Q: What is the target, and where on it does the binder sit?

A: It is 4-hydroxybenzoyl-CoA thioesterase from Marinomonas. The binder, a nanobody, sits against the last helix of the target sequence and the neighbouring strands and loop. All structures and binding effects here are computed predictions, with no measurement behind them.

Q: Here is the target: MQGKVQIKVRGFHLDIFQHVNNARYLEFLEEGRWAFFDEFNIGDDLLKQGIIWAIVNINIDFKAEASFGDVLEIDTQFTKLGNRSITMKQRIVNIANDKLVVEADVTYVCFSKEHNGAIPLPDDYRKKIAQAIG

And here is the starting nanobody: DVQLQASGGGSVQAGGSLRLSCVASQNIDDDDAMGWYRQVPGSQRERVALIVDDLTLYAGSVEGRFTISRDNAKNSIYLQMNNLKPEDSAVYYCRAKTSGDYWGQGTQVTVSS

Predicted complex (target, then binder):
């Protein structure tokens, strides 16, 4: 299962070298994850159960630069599933030349408000995510 | 890069059993999905079994007959195939989905009536 969203690079995305600022890519990745959650209606039932997803790690590689007017496509998918954690792989590609701009792994842990700590995901969600991985 | 070596295929009469093995060239984290897929010529590969963490998933056509397992000490997964049927005849591939997507070379399973 893979989500896609596009972002056009604007002037306010750029640093003094006229390239997208590195911190902006984290924001683009976040937009990609939200578009994925919205499109596939993931996470709403977990929140209703008092379960929240918290990012505990982002590993990001900056592979190429992007400039004003570029259209970037953010791809998002699940890649790892632990008892208490989920990892998503995200890629940002410049669609004009198919150049890989960013590659990242984003790791979530599920927390329970009642337990004040990390908890296992409910079994039905673990199965759903496992099916989406493979 | 991860290399996967699948083995254990062969010919067997219907109702028989086979055990497939897949050895990875390096450790695969439990959080990464590994699985067995099969393909009949002219068809797409179908997922037969998946293992990730302590969770296992099976195709409906094999549930109750096939068992996937993992031995981390040997960097291996297995597929125990019991009560084999002619429609189980296919090339079986193992897969590891880590930072990349890696496939073994396949092992042929042939089940005679």
């Amino acid at each position: 299962m893979q989500g896609k969203v596009q972002i056009k690079v604007r002037g306010f995305h750029l640093d003094i070298f006229q390239h997208v600022n590195n911190a902006r890519y984290l924001e683009f990745l976040e937009e990609g994850r939200w578009a994925f959650f919205d499109e596939f209606n993931i996470g709403d039932d977990l929140l209703k159960q008092g379960i929240i997803w918290a990012i505990v790690n982002i590993n990001i590689d900056f592979k190429a630069e992007a400039s004003f007017g570029d259209v970037l496509e953010i791809d998002t998918q699940f890649t790892k599933l632990g008892n208490r954690s989920i990892t998503m792989k995200q890629r940002i590609v410049n669609i004009a030349n198919d150049k890989l701009v960013v590659e990242a792994d984003v790791t979530y842990v599920c927390f329970s408000k009642e337990h004040n700590g990390a908890i296992p995901l409910p079994d039905d969600y673990r199965k759903k995510i496992a099916q989406a991985i493979g | 890069d991860v290399q996967l070596q699948a083995s254990g295929g062969g010919s067997v009469q219907a109702g028989g059993s086979l055990r497939l093995s897949c050895v990875a060239s390096q450790n695969i984290d439990d959080d990464d999905a590994m699985g067995w897929y099969r393909q009949v010529p002219g068809s797409q590969r179908e997922r037969v079994a998946l293992i990730v963490d302590d969770l296992t998933l099976y195709a409906g056509s094999v549930e109750g007959r096939f068992t996937i397992s993992r031995d981390n000490a040997k960097n291996s997964i297995y597929l125990q195939m019991n009560n084999l049927k002619p429609e189980d005849s296919a090339v079986y591939y193992c897969r590891a989905k880590t930072s990349g997507d890696y496939w073994g070379q396949g092992t042929q399973v042939t089940v005679s009536s």

How do they meet?

A: Numbering runs sequentially along each chain, without an antibody scheme. The binder's CDR1 loop lies by target K80 and L81, CDR2 covers the helix from R126 to Q131, and CDR3 reaches Q77, K89 and I133. Binder framework residues Y37 and R47 hydrogen bond to the backbone at the helix's end. Each mutant is compared with the reference, meaning the best design so far.

Q: What does S99D do in CDR3, where S99 makes a backbone hydrogen bond to target K89?

A: It is predicted to be harmless, with no real gain, so the reference stays. D99 holds no lasting contact with the target. An acid placed near a lysine does not necessarily pair with it.

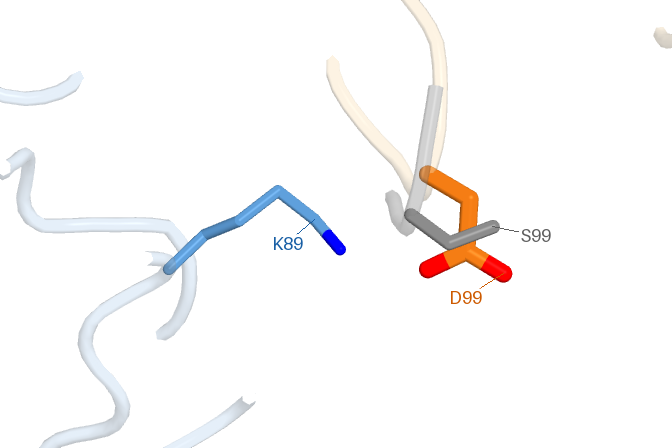
S99D beside target K89, with the old side chain gray, the new one orange and target residues blue. Here and below, any dashes link polar atoms that lie close in one sampled model; the text follows the consensus of the predictions, so the two can differ.

Q: In CDR1, D32 rests against target K80 and forms a salt bridge with it. What about D32Y?

A: Predicted affinity is higher, and this mutant becomes the reference. Y32 gives up the salt bridge but lies against both T79 and K80. Binder A33 and K97 now touch target I133, although K97 loses its hydrogen bond to that residue's backbone. The ring probably gains more by covering the threonine and the lysine's hydrocarbon stem than the acid gained from its charge.

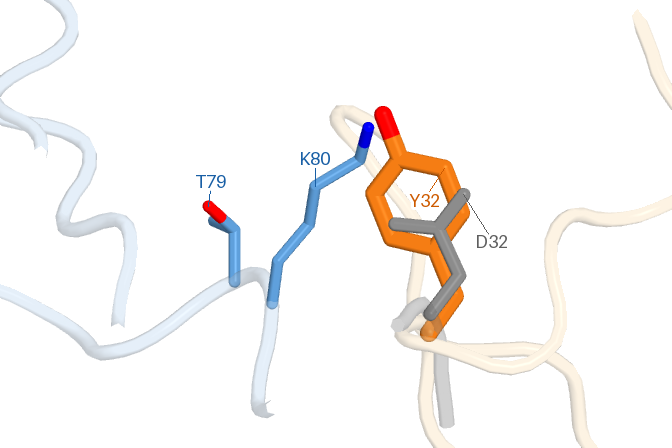
D32Y with target T79 and K80.

Q: In CDR2, D53 touches target G82, hydrogen bonds to the N83 backbone and forms a salt bridge with R126. How does D53N fare?

A: It is predicted to strengthen binding and is carried forward with Y32. N53 trades those contacts for a hydrogen bond to R126, while binder D31 gains contact with G82. The contacts alone do not explain the gain, though a neutral amide may cost less to shield from water in such an acidic loop.

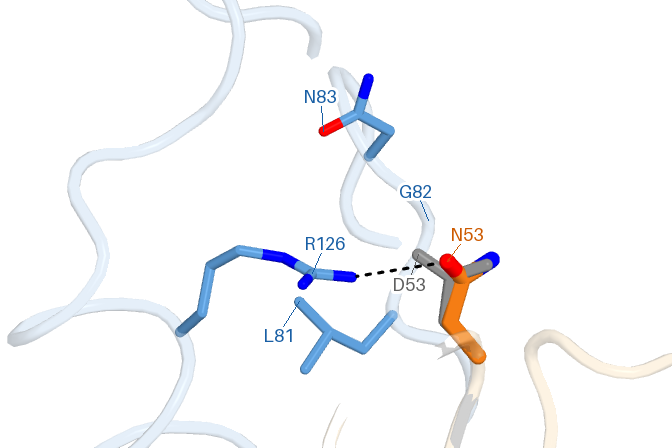
D53N among target L81, G82, N83 and R126.

Q: And N53M+L55D? N53 has that hydrogen bond, and L55 lies along target R126 and K127.

A: Predicted affinity is far lower, so the reference stands. The mutant cannot be placed reliably on the target, leaving its contacts unknown. Methionine lacks the amide's hydrogen bonding and aspartate lacks leucine's nonpolar surface, so either or both could be responsible.

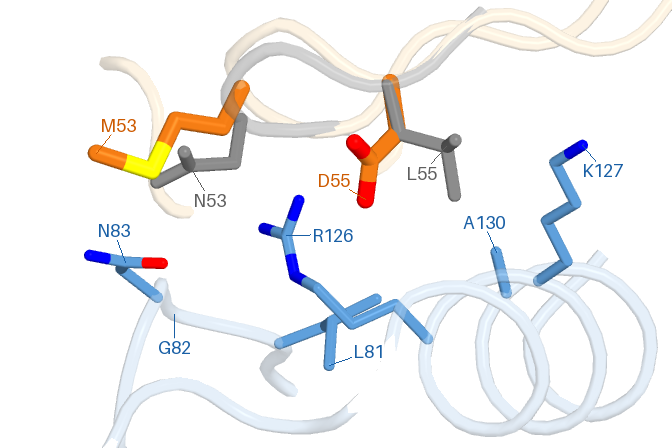
N53M+L55D overlaid on the reference pose, near target N83, R126 and K127.

Q: What happens when N53Y alone replaces the asparagine bonded to target R126?

A: That is predicted to be very harmful, and N53 stays. Again no dependable binding arrangement emerges. A plausible reading is that the space between the target's loop and R126 suits a small polar group and cannot take a bulky ring.

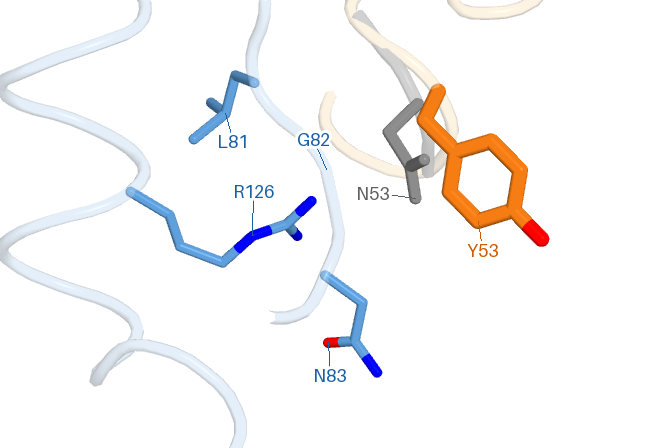
N53Y overlaid on the reference pose, with target L81, G82, N83 and R126.

Q: S99 still makes its backbone hydrogen bond to target K89. What does S99D do now that Y32 and N53 are present?

A: Predicted affinity is about the same, and the mutation is not kept. This time D99 sits close to target D105, another acid. Repulsion there may offset any attraction to K89.

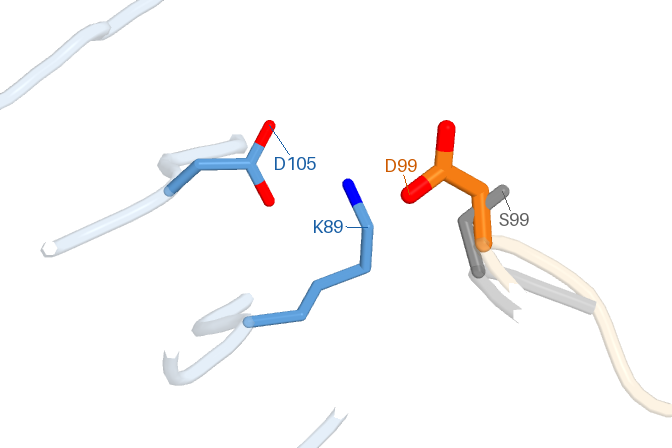
S99D with target K89 and D105.

Q: What of D54I+L55K? D54 forms a salt bridge with target R126, and L55 leans on R126 and K127.

A: The pair is predicted to weaken binding greatly and is dropped. There is no trustworthy pose to read contacts from. Removing an acid and adding a lysine beside a positively charged stretch of helix probably makes a poor electrostatic match, but the mutations' effects cannot be separated.

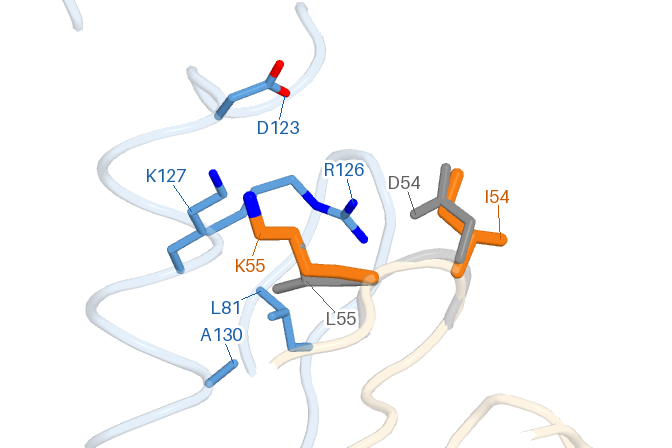
D54I+L55K overlaid on the reference pose, near target D123, R126 and K127.

Q: Y32 covers target T79 and K80, and V52 in CDR2 touches target L81. How does Y32Q+V52I compare?

A: Its predicted affinity is lower, so neither mutation is kept. Q32 touches K80 but not T79, while I52 still meets L81. Binder N53 gains a hydrogen bond to the L81 backbone, but D29 loses its salt bridge to target K80, D31 its contact with G82, and R47 its bond to G134. Losing the ring may loosen CDR1, although the larger isoleucine could also shift the fit.

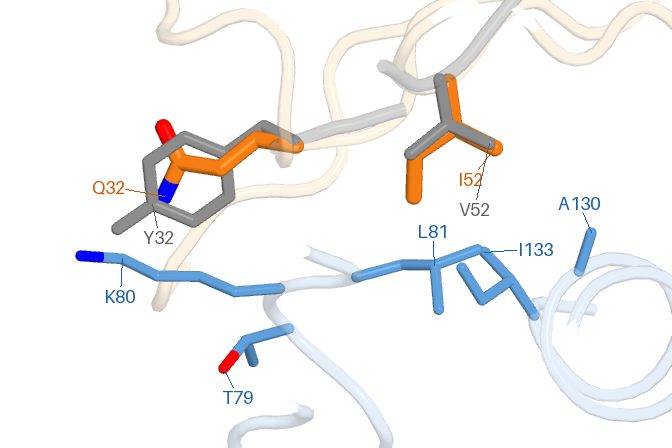
Y32Q+V52I with target T79, K80, L81, A130 and I133.

Q: And Y32D, which returns the residue lying on target T79 and K80 to aspartate?

A: It is predicted to be harmful, and Y32 remains. The salt bridge to K80 returns, as does binder K97's bond to the target I133 backbone. However, position 32 no longer reaches T79, binder D31 comes off K80, and A33 comes off I133. This suggests that the tyrosine also helps seat its neighbours.

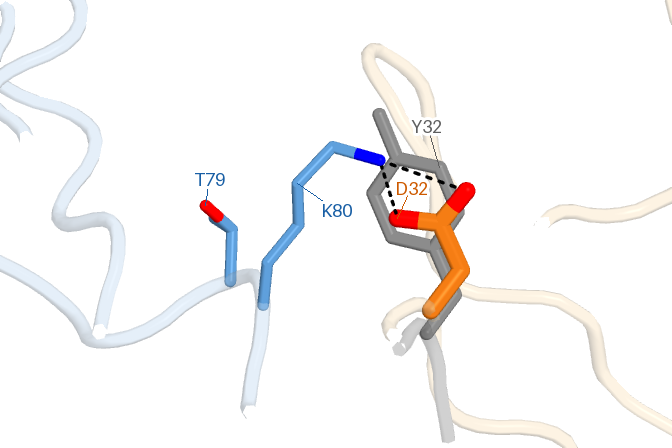
Y32D beside target T79 and K80.

Q: What about D31E+S99D? D31 touches target K80, L81 and G82, with a backbone-to-backbone hydrogen bond to L81, and S99 bonds to target K89.

A: Together they are predicted to be helpful, and both enter the reference. E31 keeps the contacts of D31. D99 now rests on K89 and forms a salt bridge with it, though still near target D105. Binder V52 gains contact with target A130, and N53 hydrogen bonds to N83. Since S99D alone made little difference to the same reference, the longer E31 seems to matter, perhaps by allowing a fit in which D99 can pair with K89. Whether D31E would suffice alone is unknown.

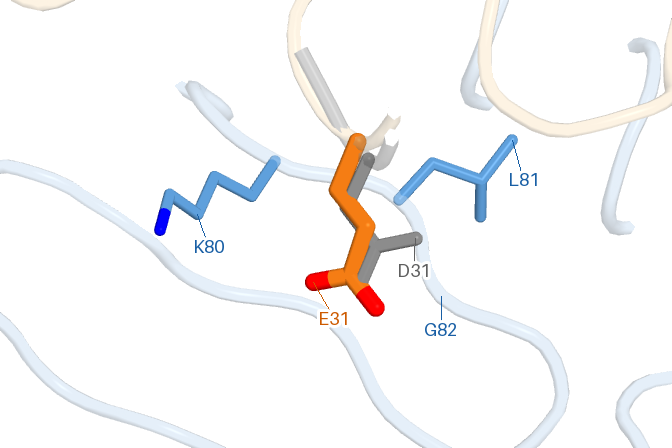
D31E with target K80, L81 and G82.

Q: D29 in CDR1 has a salt bridge to target K80, and L50 in CDR2 touches target A130 and G134. What does D29S+L50F do?

A: It is predicted to weaken binding, leaving the reference unchanged. S29 makes no stable contact, and F50 touches the same residues as leucine did. Binder A33 loses target I133, and the hydrogen bonds from R47 to Q131 and from K97 to Q77 disappear. The lost charge pair, a ring prying the surfaces apart, or both could account for this.

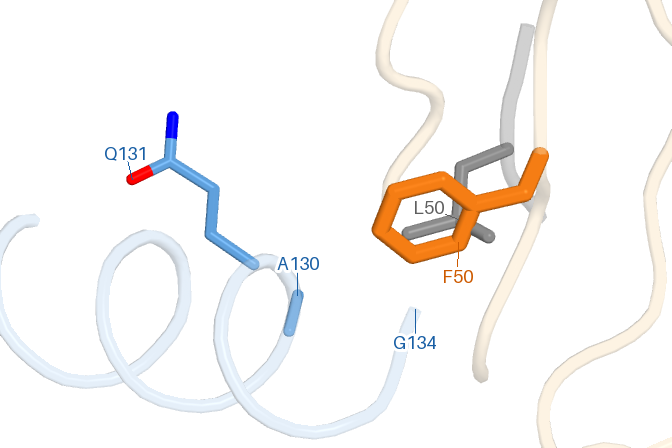
L50F with target A130, Q131 and G134.

Q: L57 in CDR2 lies across target K127, A130 and Q131. How does L57R fare?

A: Predicted affinity is lower, so leucine stays. R57 touches only K127, bringing like charges together. Binder R47 swaps its bonds to the Q131 and G134 backbone for one to A130, and L50 loses G134. Repulsion and poorer coverage of the helix are the likely causes.

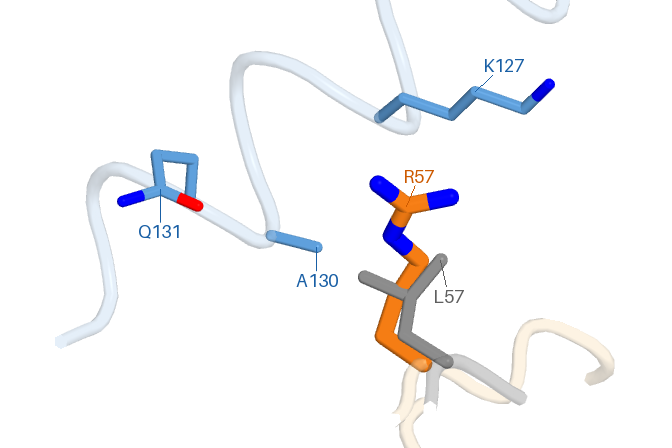
L57R beside target K127, A130 and Q131.

Q: With E31 and D99 in place, Y32 still sits on target T79 and K80. What does Y32D do here?

A: It is predicted to weaken binding sharply and is not kept. D32 retains only a salt bridge to K80. Binder K97 regains its bond to the target I133 backbone, but E31 no longer rests on K80, nor A33 on I133, nor D99 on K89. The ring appears to support the fit of both CDR1 and CDR3.

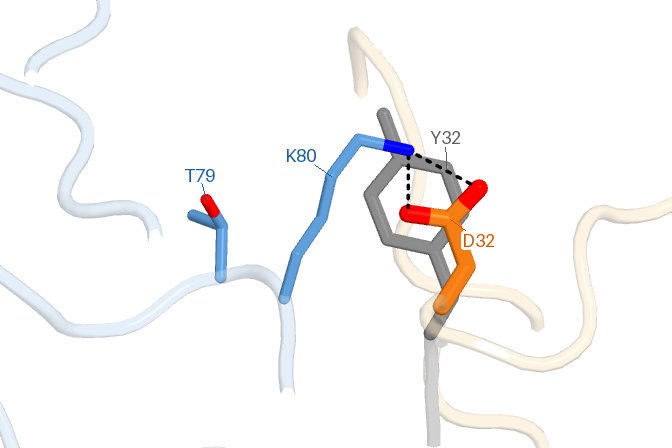
Y32D with target T79 and K80.

Q: T98 in CDR3 only grazes target T79. What about T98Q?

A: The mutation is predicted to be harmful, and T98 stays. Q98 finds no consistent partner. Binder E31 gains a salt bridge to target K80, but L50 loses A130, and D99 no longer rests on K89 or sits near D105. The branched threonine may help shape CDR3, which would let it matter with little direct contact.

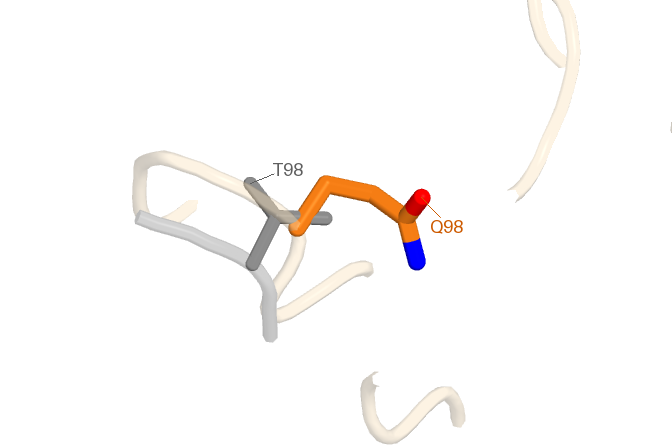
T98Q, with no target residue near enough to be drawn.

Q: And E31D+Y32D? E31 lies along target K80, L81 and G82, and Y32 covers T79 and K80.

A: Predicted affinity is much lower, and the reference holds. D31 keeps L81, its backbone bond and G82, but loses K80. D32 touches and pairs with K80 without reaching T79. Binder K97 regains its bond to target I133, while A33 loses I133, V52 loses A130 and N53 loses N83. Y32D alone already carries a large predicted penalty, so the share due to E31D is unclear.

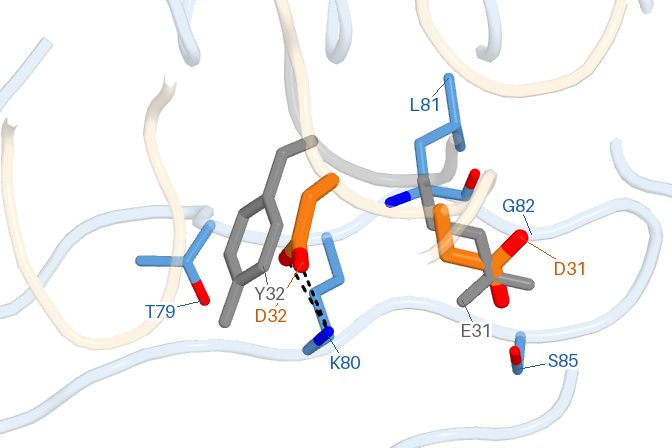
E31D+Y32D with target T79, K80, L81 and G82.

Q: Which design is best overall?

A: It is D31E+D32Y+D53N+S99D. Its predicted affinity is far higher than the starting nanobody's, with moderate confidence in the modelled interface.

Its sequence is: DVQLQASGGGSVQAGGSLRLSCVASQNIDDEYAMGWYRQVPGSQRERVALIVNDLTLYAGSVEGRFTISRDNAKNSIYLQMNNLKPEDSAVYYCRAKTDGDYWGQGTQVTVSS

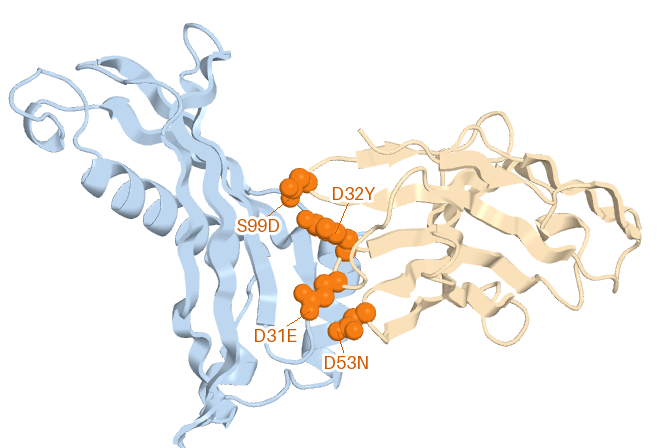
The final complex, with the target pale blue, the binder pale orange and side chains that differ from the start as orange spheres.

Q: So what does this target want from a binder?

A: Along target T79 to G82, the predictions favor tyrosine at binder position 32, the best-supported preference, and glutamate at 31, whose backbone bonds to L81. Between target N83 and R126, they favor a small neutral amide at 53. The helix is covered by the aliphatic binder residues L50, V52, L55 and L57, while Y37, R47 and R95 hydrogen bond to the backbone at its end. Binder acids D29, D54 and D99 pair with target K80, R126 and K89 respectively, though D99 is part of a predicted gain only alongside E31. Positions 29, 50, 52, 54 and 55 change only in pairs, so their individual needs are less certain.

The predictions favor avoiding a bulky ring at 53, charged replacements for the leucines facing target K127, and glutamine in place of T98. Above all, they favor keeping the tyrosine at 32 against T79 and K80 over trading it for a salt bridge.